# Editing a minibinder against a bacterial Dabb family protein

Our target is a bacterial Dabb family protein, with this sequence: MFIHIFGFRWKPAATDEDKARARKEILAFRNVIAGLAAVNVGRNLSERAQGYEFCGLMTFTSKEAFDAYFTHPAHMALLDWLVPLIDPVELDFEA

The starting minibinder, our first template, is: GDDDEEEAEIERKLEWYAQQMQRVAERARRLAAAAASGEGAAEFRAFLEVMAASPFMRNLAREFRELLRELIRRRRRR

In silico complex, binder last:
């Protein structure tokens, strides 16, 4: 399994509508991304969140499945509008 | 202070963009190698079409360059 964890700090321009859209589009990856075994998105409840309010965890069946996801049209479409609104962090590992 | 935190934020964003560039380059290399060996030509063409159409990909080099200029400017003032 390849585990892709991410967190977003939202830039001031990001609206609640943008945050809801990000959640919806990320959860929808389960319908279109091959080798995506699980996707979970939620609010960071840690007192040590360091501003990373929005969290996600994606579980891929392999590193190859993650590599294909990264350049998949659905992922690129998300990044096209999302990246200007976030300061992201990632934790990636094999399990 | 505030200047140190702003510089650290710029450095984190530069590193994130560099990582995205590496991911794209590695994927391109693997797909091209597969296509050259007679496998995955359609997959490689689809990859190239997605990269050509993506505003994120078109803007990536510009955003990296702009952040790098800002980092250099801040460091020269120190």
């Amino acid at each position: 399994m390849f585990i892709h964890i991410f967190g977003f700090r939202w830039k001031p321009a990001a609206t609640d509508e943008d945050k809801a859209r990000a959640r919806k589009e990320i959860l929808a990856f389960r319908n279109v991304i091959a080798g995506l075994a699980a996707v979970n998105v939620g609010r960071n409840l840690s007192e040590r969140a360091q501003g990373y309010e929005f969290c996600g965890l994606m579980t891929f069946t392999s590193k190859e499945a993650f590599d294909a996801y990264f350049t998949h049209p659905a992922h690129m479409a998300l990044l096209d509008w999302l990246v200007p609104l976030i300061d992201p962090v990632e934790l990636d590992f094999e399990a | 202070g505030d200047d140190d935190e702003e510089e650290a934020e710029i450095e984190r964003k530069l590193e994130w963009y560099a990582q995205q560039m590496q991911r794209v380059a590695e994927r391109a290399r693997r797909l091209a190698a597969a296509a050259a060996s007679g496998e995955g030509a359609a997959e490689f063409r689809a990859f190239l079409e997605v990269m050509a159409a993506s505003p994120f990909m078109r803007n990536l080099a510009r955003e990296f360059r702009e952040l790098l200029r800002e980092l250099i400017r801040r460091r020269r003032r120190r």

All the structures and changes in binding we discuss are computed predictions, and none has been measured.

## S54L and F56V

We begin with S54L and F56V, and this mutant ranks far lower than the template. In the template, loop residue S54 touches target M76 and hydrogen-bonds to target D80. Binder F56, in helix 3, lies against target L79 and V83, while its backbone also bonds to D80. The mutant cannot be placed reliably on the target. Losing either the hydroxyl or the large ring could be responsible.

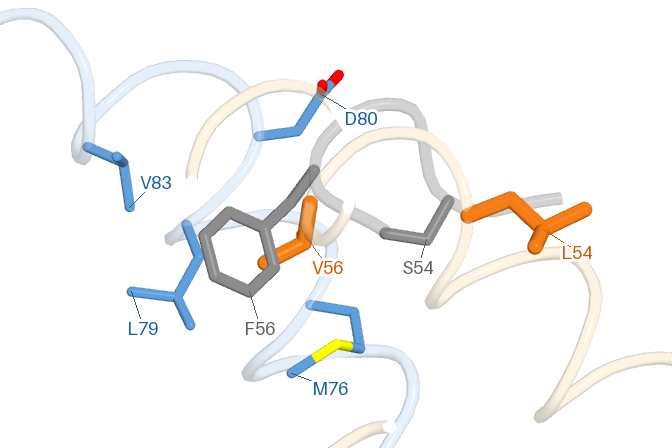
S54L and F56V beside target M76, L79, D80 and V83, with old side chains gray, new ones orange and target residues blue. Dashes in these pictures mark polar contacts in a single prediction; the text follows the consensus of the predictions, so the two can differ.

## R12T and S54D

Next come R12T and S54D, a pair strongly disfavored by the calculation. We get no trustworthy complex, so we reason from the template. Threonine cannot keep the salt bridge from binder R12 to target D87, and aspartate at 54 would put a negative charge beside target D80, probably exchanging a hydrogen bond for repulsion.

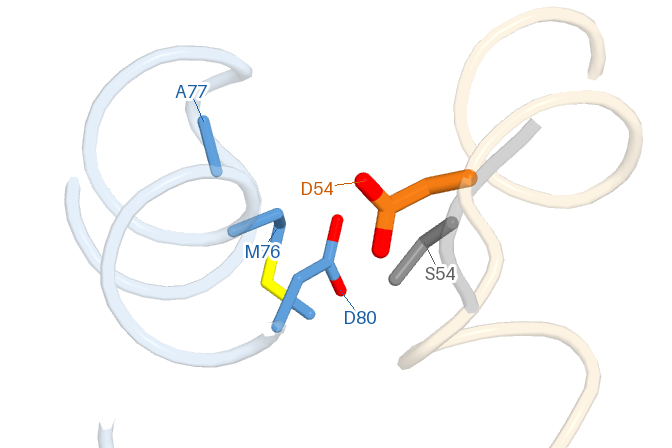
S54D with target M76, A77 and D80.

## W16L and V50H

With W16L and V50H, computed binding goes down sharply, and the binder's position becomes uncertain. Binder W16, in helix 1, rests on target V83 and P88 and hydrogen-bonds to target E90. Leucine offers less surface and no side-chain donor. Histidine at 50, in helix 2, might also fit poorly where valine meets target P73.

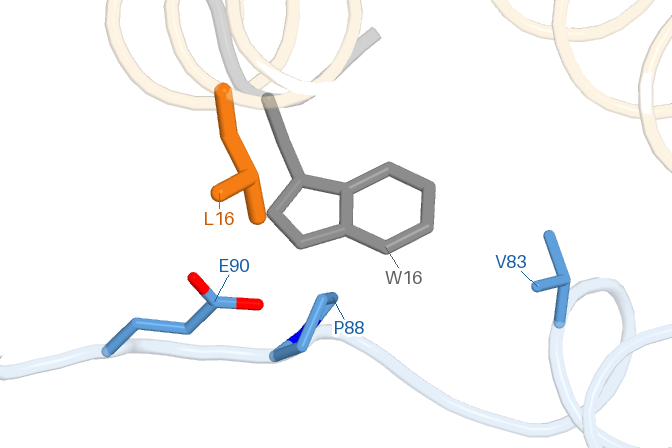
W16L with target V83, P88 and E90.

## Q19K and Q20K

What about Q19K with Q20K? The ranking hardly moves, and we keep the template. Binder K20, in helix 1, retains the glutamine's contact with target F70 and adds a salt bridge to target E90, while position 19 goes from grazing E90 to having no stable partner. Meanwhile, binder R23 gains a bond to the backbone of target F66 but loses its bridges to target E90 and D92. Gains and losses may simply cancel.

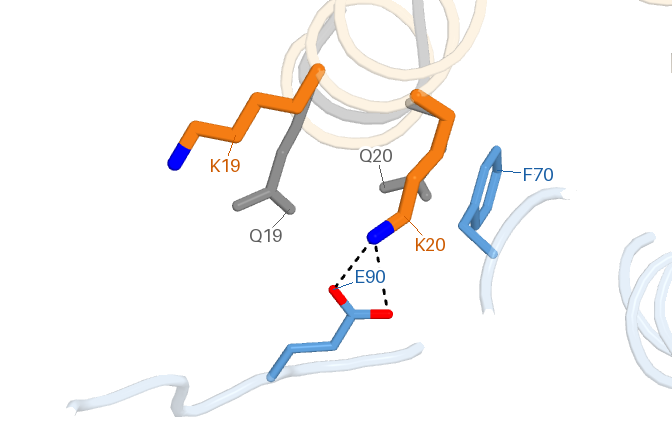
Q19K and Q20K near target F70 and E90.

## W16L and S54K

The mutant combining W16L with S54K is expected to reduce affinity greatly, and it yields no dependable bound structure. The tryptophan ring is gone again, and a long lysine replaces the serine beside target M76 and D80. Lysine's charge complements aspartate, but it may not fit here. With W16L present, we cannot tell.

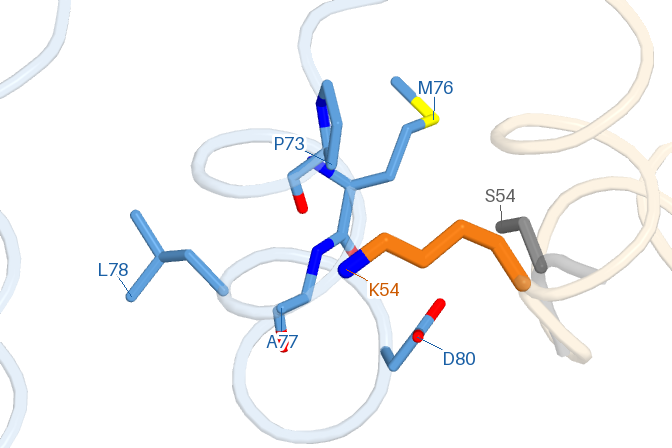
S54K, overlaid on the template's pose, with target M76, A77 and D80.

## K13Q and A18L

K13Q and A18L leave computed binding about level, so neither is kept. Binder K13, in helix 1, hydrogen-bonds to the backbone of target I86 and touches target P88. Glutamine bonds to target K11 instead, which may compensate. Binder position 18 makes no lasting target contact as either alanine or leucine.

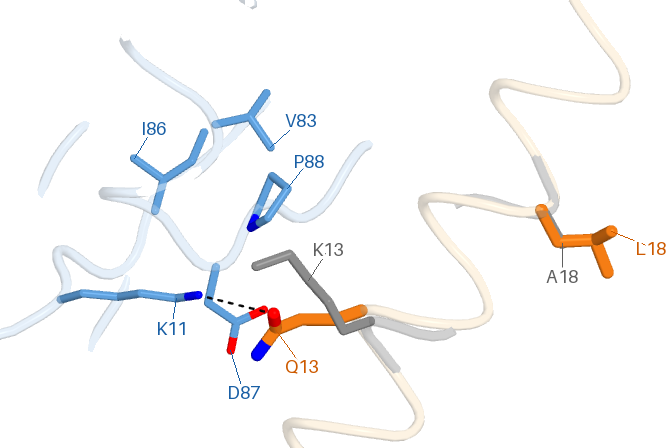
K13Q and A18L, with target K11, I86 and P88.

## P55K and F56L

Now take P55K with F56L, which ranks far below the template. Binder P55 normally sits against target D80, next to the F56 ring on target L79 and V83. The mutant has no reliable placement. Leucine is hydrophobic but may not replace that broad ring, although this mutant alone cannot separate the two edits.

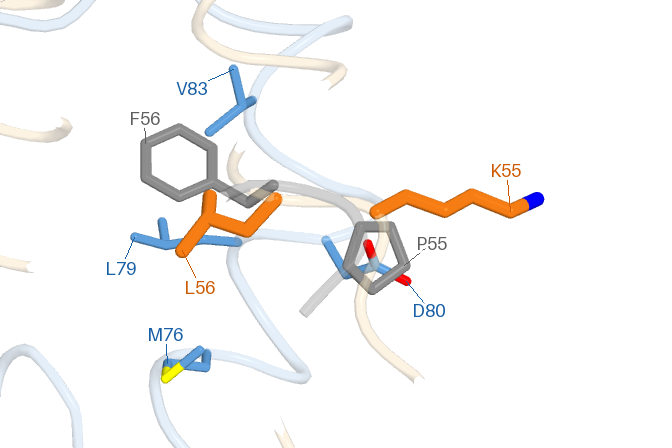
P55K and F56L with target L79, D80 and V83.

## K13R and Y17F

The calculation is essentially indifferent to K13R with Y17F, and the template stays. Arginine keeps the bond to the backbone of target I86 and adds one to that of target V83, but brings its positive charge near target K11. Phenylalanine at 17 settles against V83, which tyrosine only skims. Notice that added contacts need not raise the ranking.

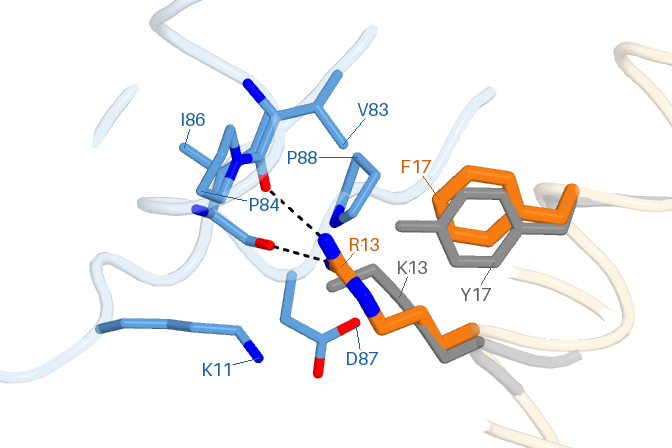
K13R and Y17F with target K11, V83 and I86.

## Q19A and V50R

For Q19A with V50R, computed binding goes down steeply. Alanine gives up only a faint contact with target E90. Arginine stays against target P73 and adds a hydrogen bond to the backbone of target T71, so the local contacts don't explain the drop. Farther away, binder K13 leaves target I86 and P88 and takes over binder R12's salt bridge to target D87, a rearrangement that may contribute.

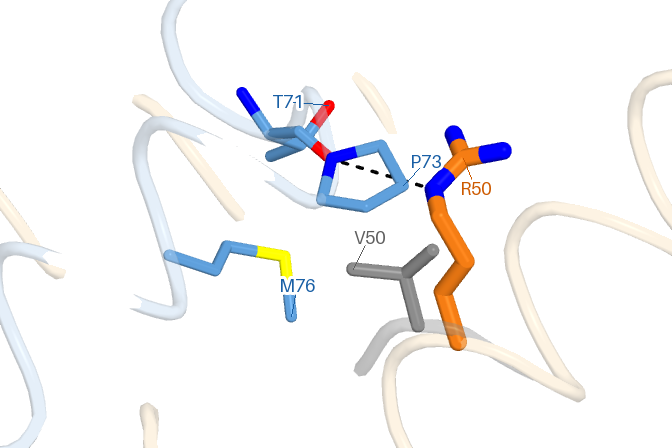
V50R with target T71, P73 and M76.

## R27Q and R30N

With R27Q and R30N, the mutant ranks about even with the template, which we retain. Both arginines sit in helix 1 and form salt bridges with target E64, and R30 also pairs with target D67. Glutamine at 27 still touches target D67 and T71, while asparagine at 30 only brushes D67. All these bridges disappear at little apparent cost, perhaps because water competes well for charges at the edge of an interface.

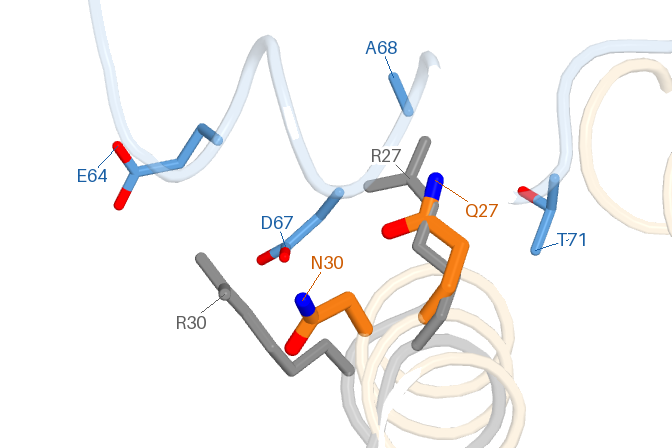
R27Q and R30N with target E64, D67, A68 and T71.

## A28K and V50T

A28K with V50T is favored by the calculation, and this mutant becomes the template. Threonine is about the size of valine, and it keeps the contact with target P73 while also reaching target M76. Binder position 28 has no regular target partner before or after, and binder V24 loses contact with target F70. V50T looks the likelier contributor, but neither edit is tested alone. Set beside the histidine and arginine mutants, this suggests that a compact side chain suits position 50.

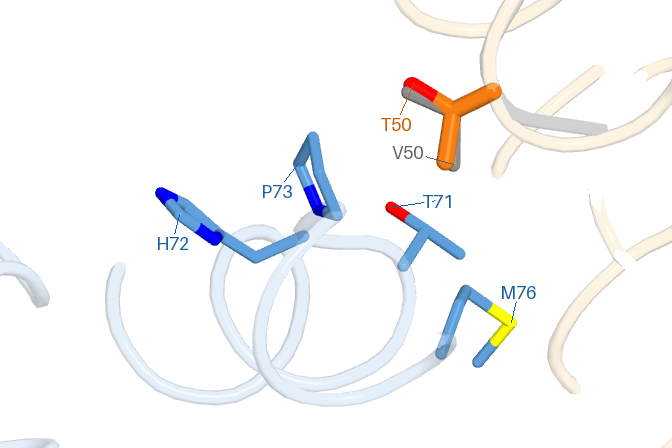
V50T with target T71, H72, P73 and M76.

## S54V and P55H

On the new template we try S54V and P55H, and computed binding goes down drastically. No credible complex emerges. Valine has no hydroxyl to offer target D80, and its branched shape may crowd the loop near target M76. Histidine also puts a larger ring where proline meets D80. Every replacement of binder S54 so far accompanies a large drop, which points to a need for serine, though each comes with a second edit.

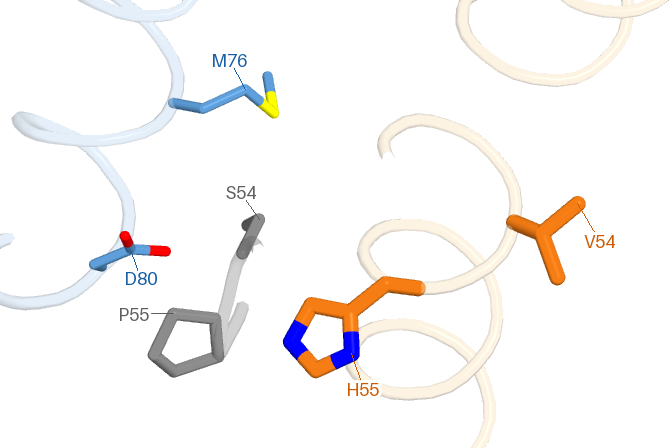
S54V and P55H, overlaid on the template's pose, with target M76 and D80.

## E9D and R30L

E9D together with R30L ranks much lower. Binder E9, in helix 1, sits near the like charge of target D87, whereas the shorter aspartate forms a salt bridge with target R9, which looks helpful. Leucine at 30, however, gives up the bridge to target D67 and finds no other partner. Binder K13 also slips off target P88, and binder S54 off target M76. Since the R30N mutant loses its bridges with little effect, these contacts don't readily explain so large a fall.

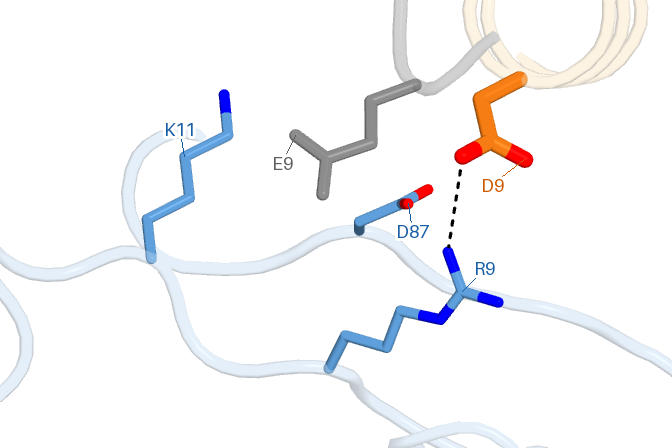
E9D with target R9, K11 and D87.

## W16I and M51W

We turn to W16I and M51W, which the calculation heavily disfavors. The binder has no well-defined position on the target. Isoleucine, like leucine, lacks the tryptophan's broad face for target V83 and P88 and its donor for target E90. In helix 2, flexible M51 nestles against target T71 and M76, where a rigid double ring may be too bulky. Either edit could account for the result.

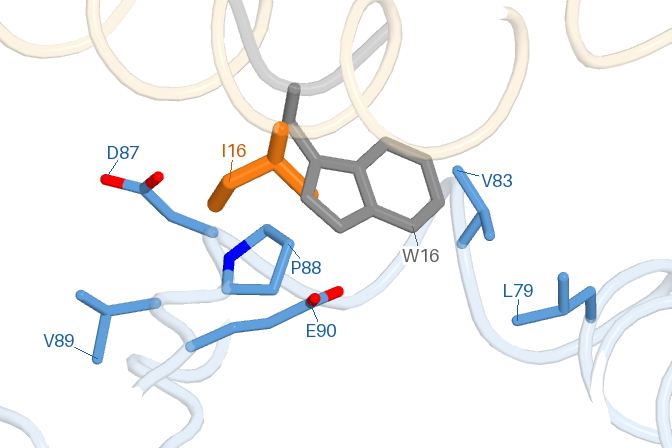
W16I, overlaid on the template's pose, with target V83, P88 and E90.

## E9Q and P55K

E9Q with P55K is expected to enhance affinity, and we carry both edits into the template. Glutamine rests against target D87 without the glutamate's negative charge, plausibly relieving repulsion. The salt bridge to D87 passes from binder R12 to binder K13, so that exchange is not always a sign of trouble.

Lysine at 55 keeps the contact with target D80 and adds a hydrogen bond to it through the binder's backbone. Remember that proline has no backbone NH to donate. We cannot divide the credit between these edits, but F56L now looks the likelier cause of the drop in the earlier mutant containing P55K.

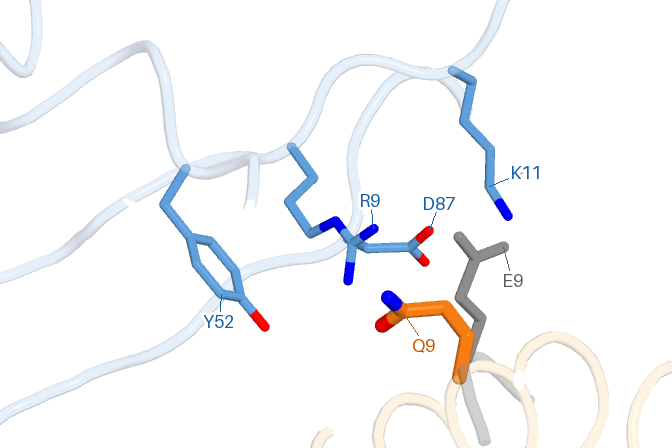
E9Q with target R9, K11, Y52 and D87.

## Q19R and K55P

Now we combine Q19R with K55P, and computed binding goes down. Arginine at 19 gains a salt bridge to target D92, where glutamine only grazes target E90. But restoring proline removes the backbone hydrogen bond to target D80, and binder K13 loses its bridge to target D87. This fits the idea that the backbone bond is valuable, although a cost from Q19R remains possible.

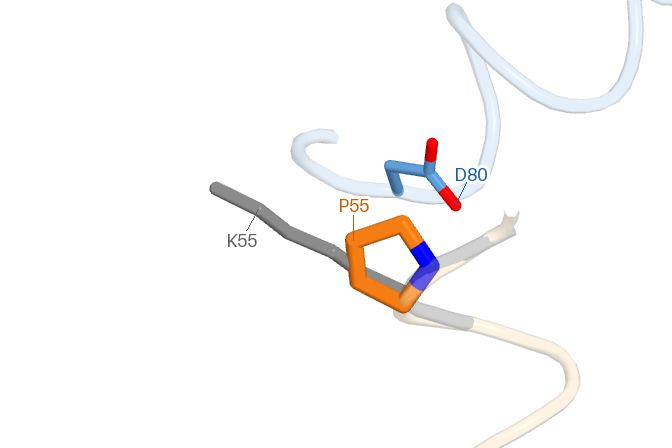
K55P with target D80.

## Q9D and R27L

Q9D and R27L give a mutant that ranks far lower, with no bound arrangement we can trust. Aspartate returns a negative charge to the neighborhood of target D87. Leucine replaces an arginine that lies along target D67, A68 and T71, a mostly polar patch. Both mutants with aspartate at 9 fall a long way, which makes it a suspect without isolating it.

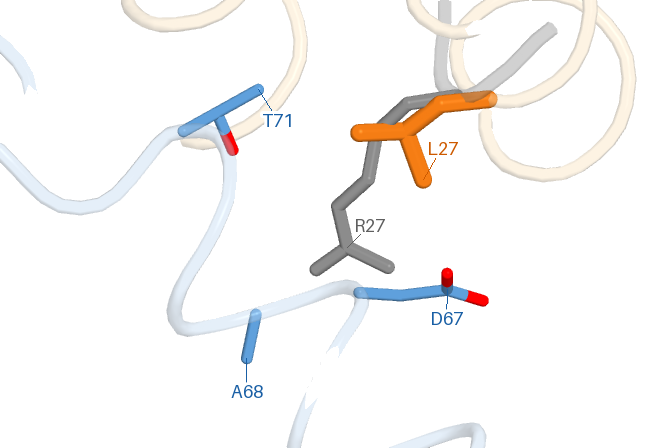
R27L with target D67, A68 and T71.

## K13Q and R27L

Pairing K13Q with R27L is expected to reduce affinity, so the template stands. In this template, binder K13 bonds to the backbones of target V83 and I86 and bridges to target D87, and glutamine keeps only glancing contacts there. Leucine at 27 touches target D67 and F70 but leaves A68 and T71. The earlier K13Q mutant holds level, so either lysine matters more now that it pairs with D87, or R27L carries the cost.

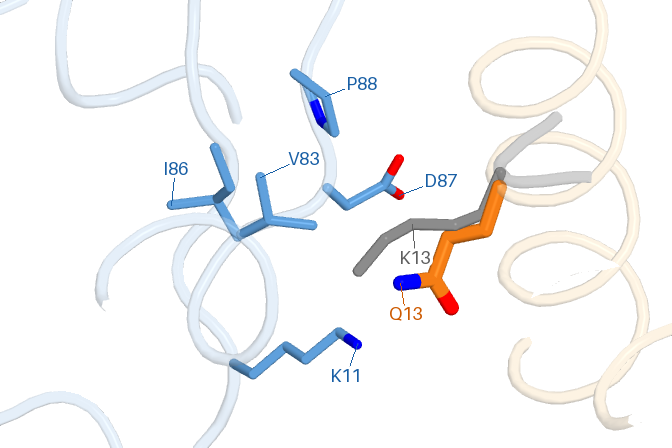
K13Q with target K11, V83, I86 and D87.

## The design with E9Q, A28K, V50T and P55K

Our best design overall carries E9Q, A28K, V50T and P55K. It ranks far higher than the start, and its interface is predicted with confidence.

Its sequence is: GDDDEEEAQIERKLEWYAQQMQRVAERKRRLAAAAASGEGAAEFRAFLETMAASKFMRNLAREFRELLRELIRRRRRR

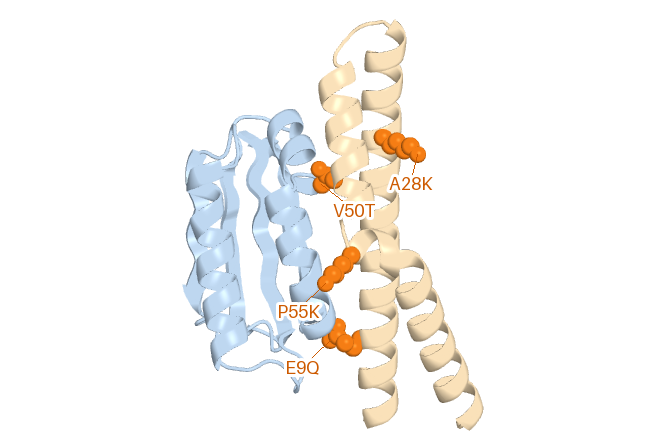
The whole final complex, with the target pale blue, the binder pale orange and the side chains of E9Q, A28K, V50T and P55K as orange spheres.

So what does this target want from a binder? Because the edits come in pairs, our reading of each position is an inference. The predictions favor two aromatic anchors: binder W16, covering target V83 and P88 and bonding to E90, and binder F56, against target M76, L79 and V83. They also favor surrounding target D80 with hydrogen bonds, from a small serine at 54 and from the backbone at 55 and 56, with lysine preferred to proline at 55.

Nearby, they favor a compact threonine at 50, against target P73 and M76, beside a flexible methionine at 51. At target D87, the preferred arrangement is a neutral glutamine at 9 with a positive side chain at 13. Binder Q20 and R23 cover target F70, and R23 pairs with target E90 and D92, though we never edit that arginine.

The predictions argue against shrinking the aromatic anchors, replacing S54, adding bulk at 50 or 51, or placing an acid at 9 or 54, close to the target's aspartates. And they give no dependable reward for an extra salt bridge, so we should judge each new contact alongside whatever is lost with it.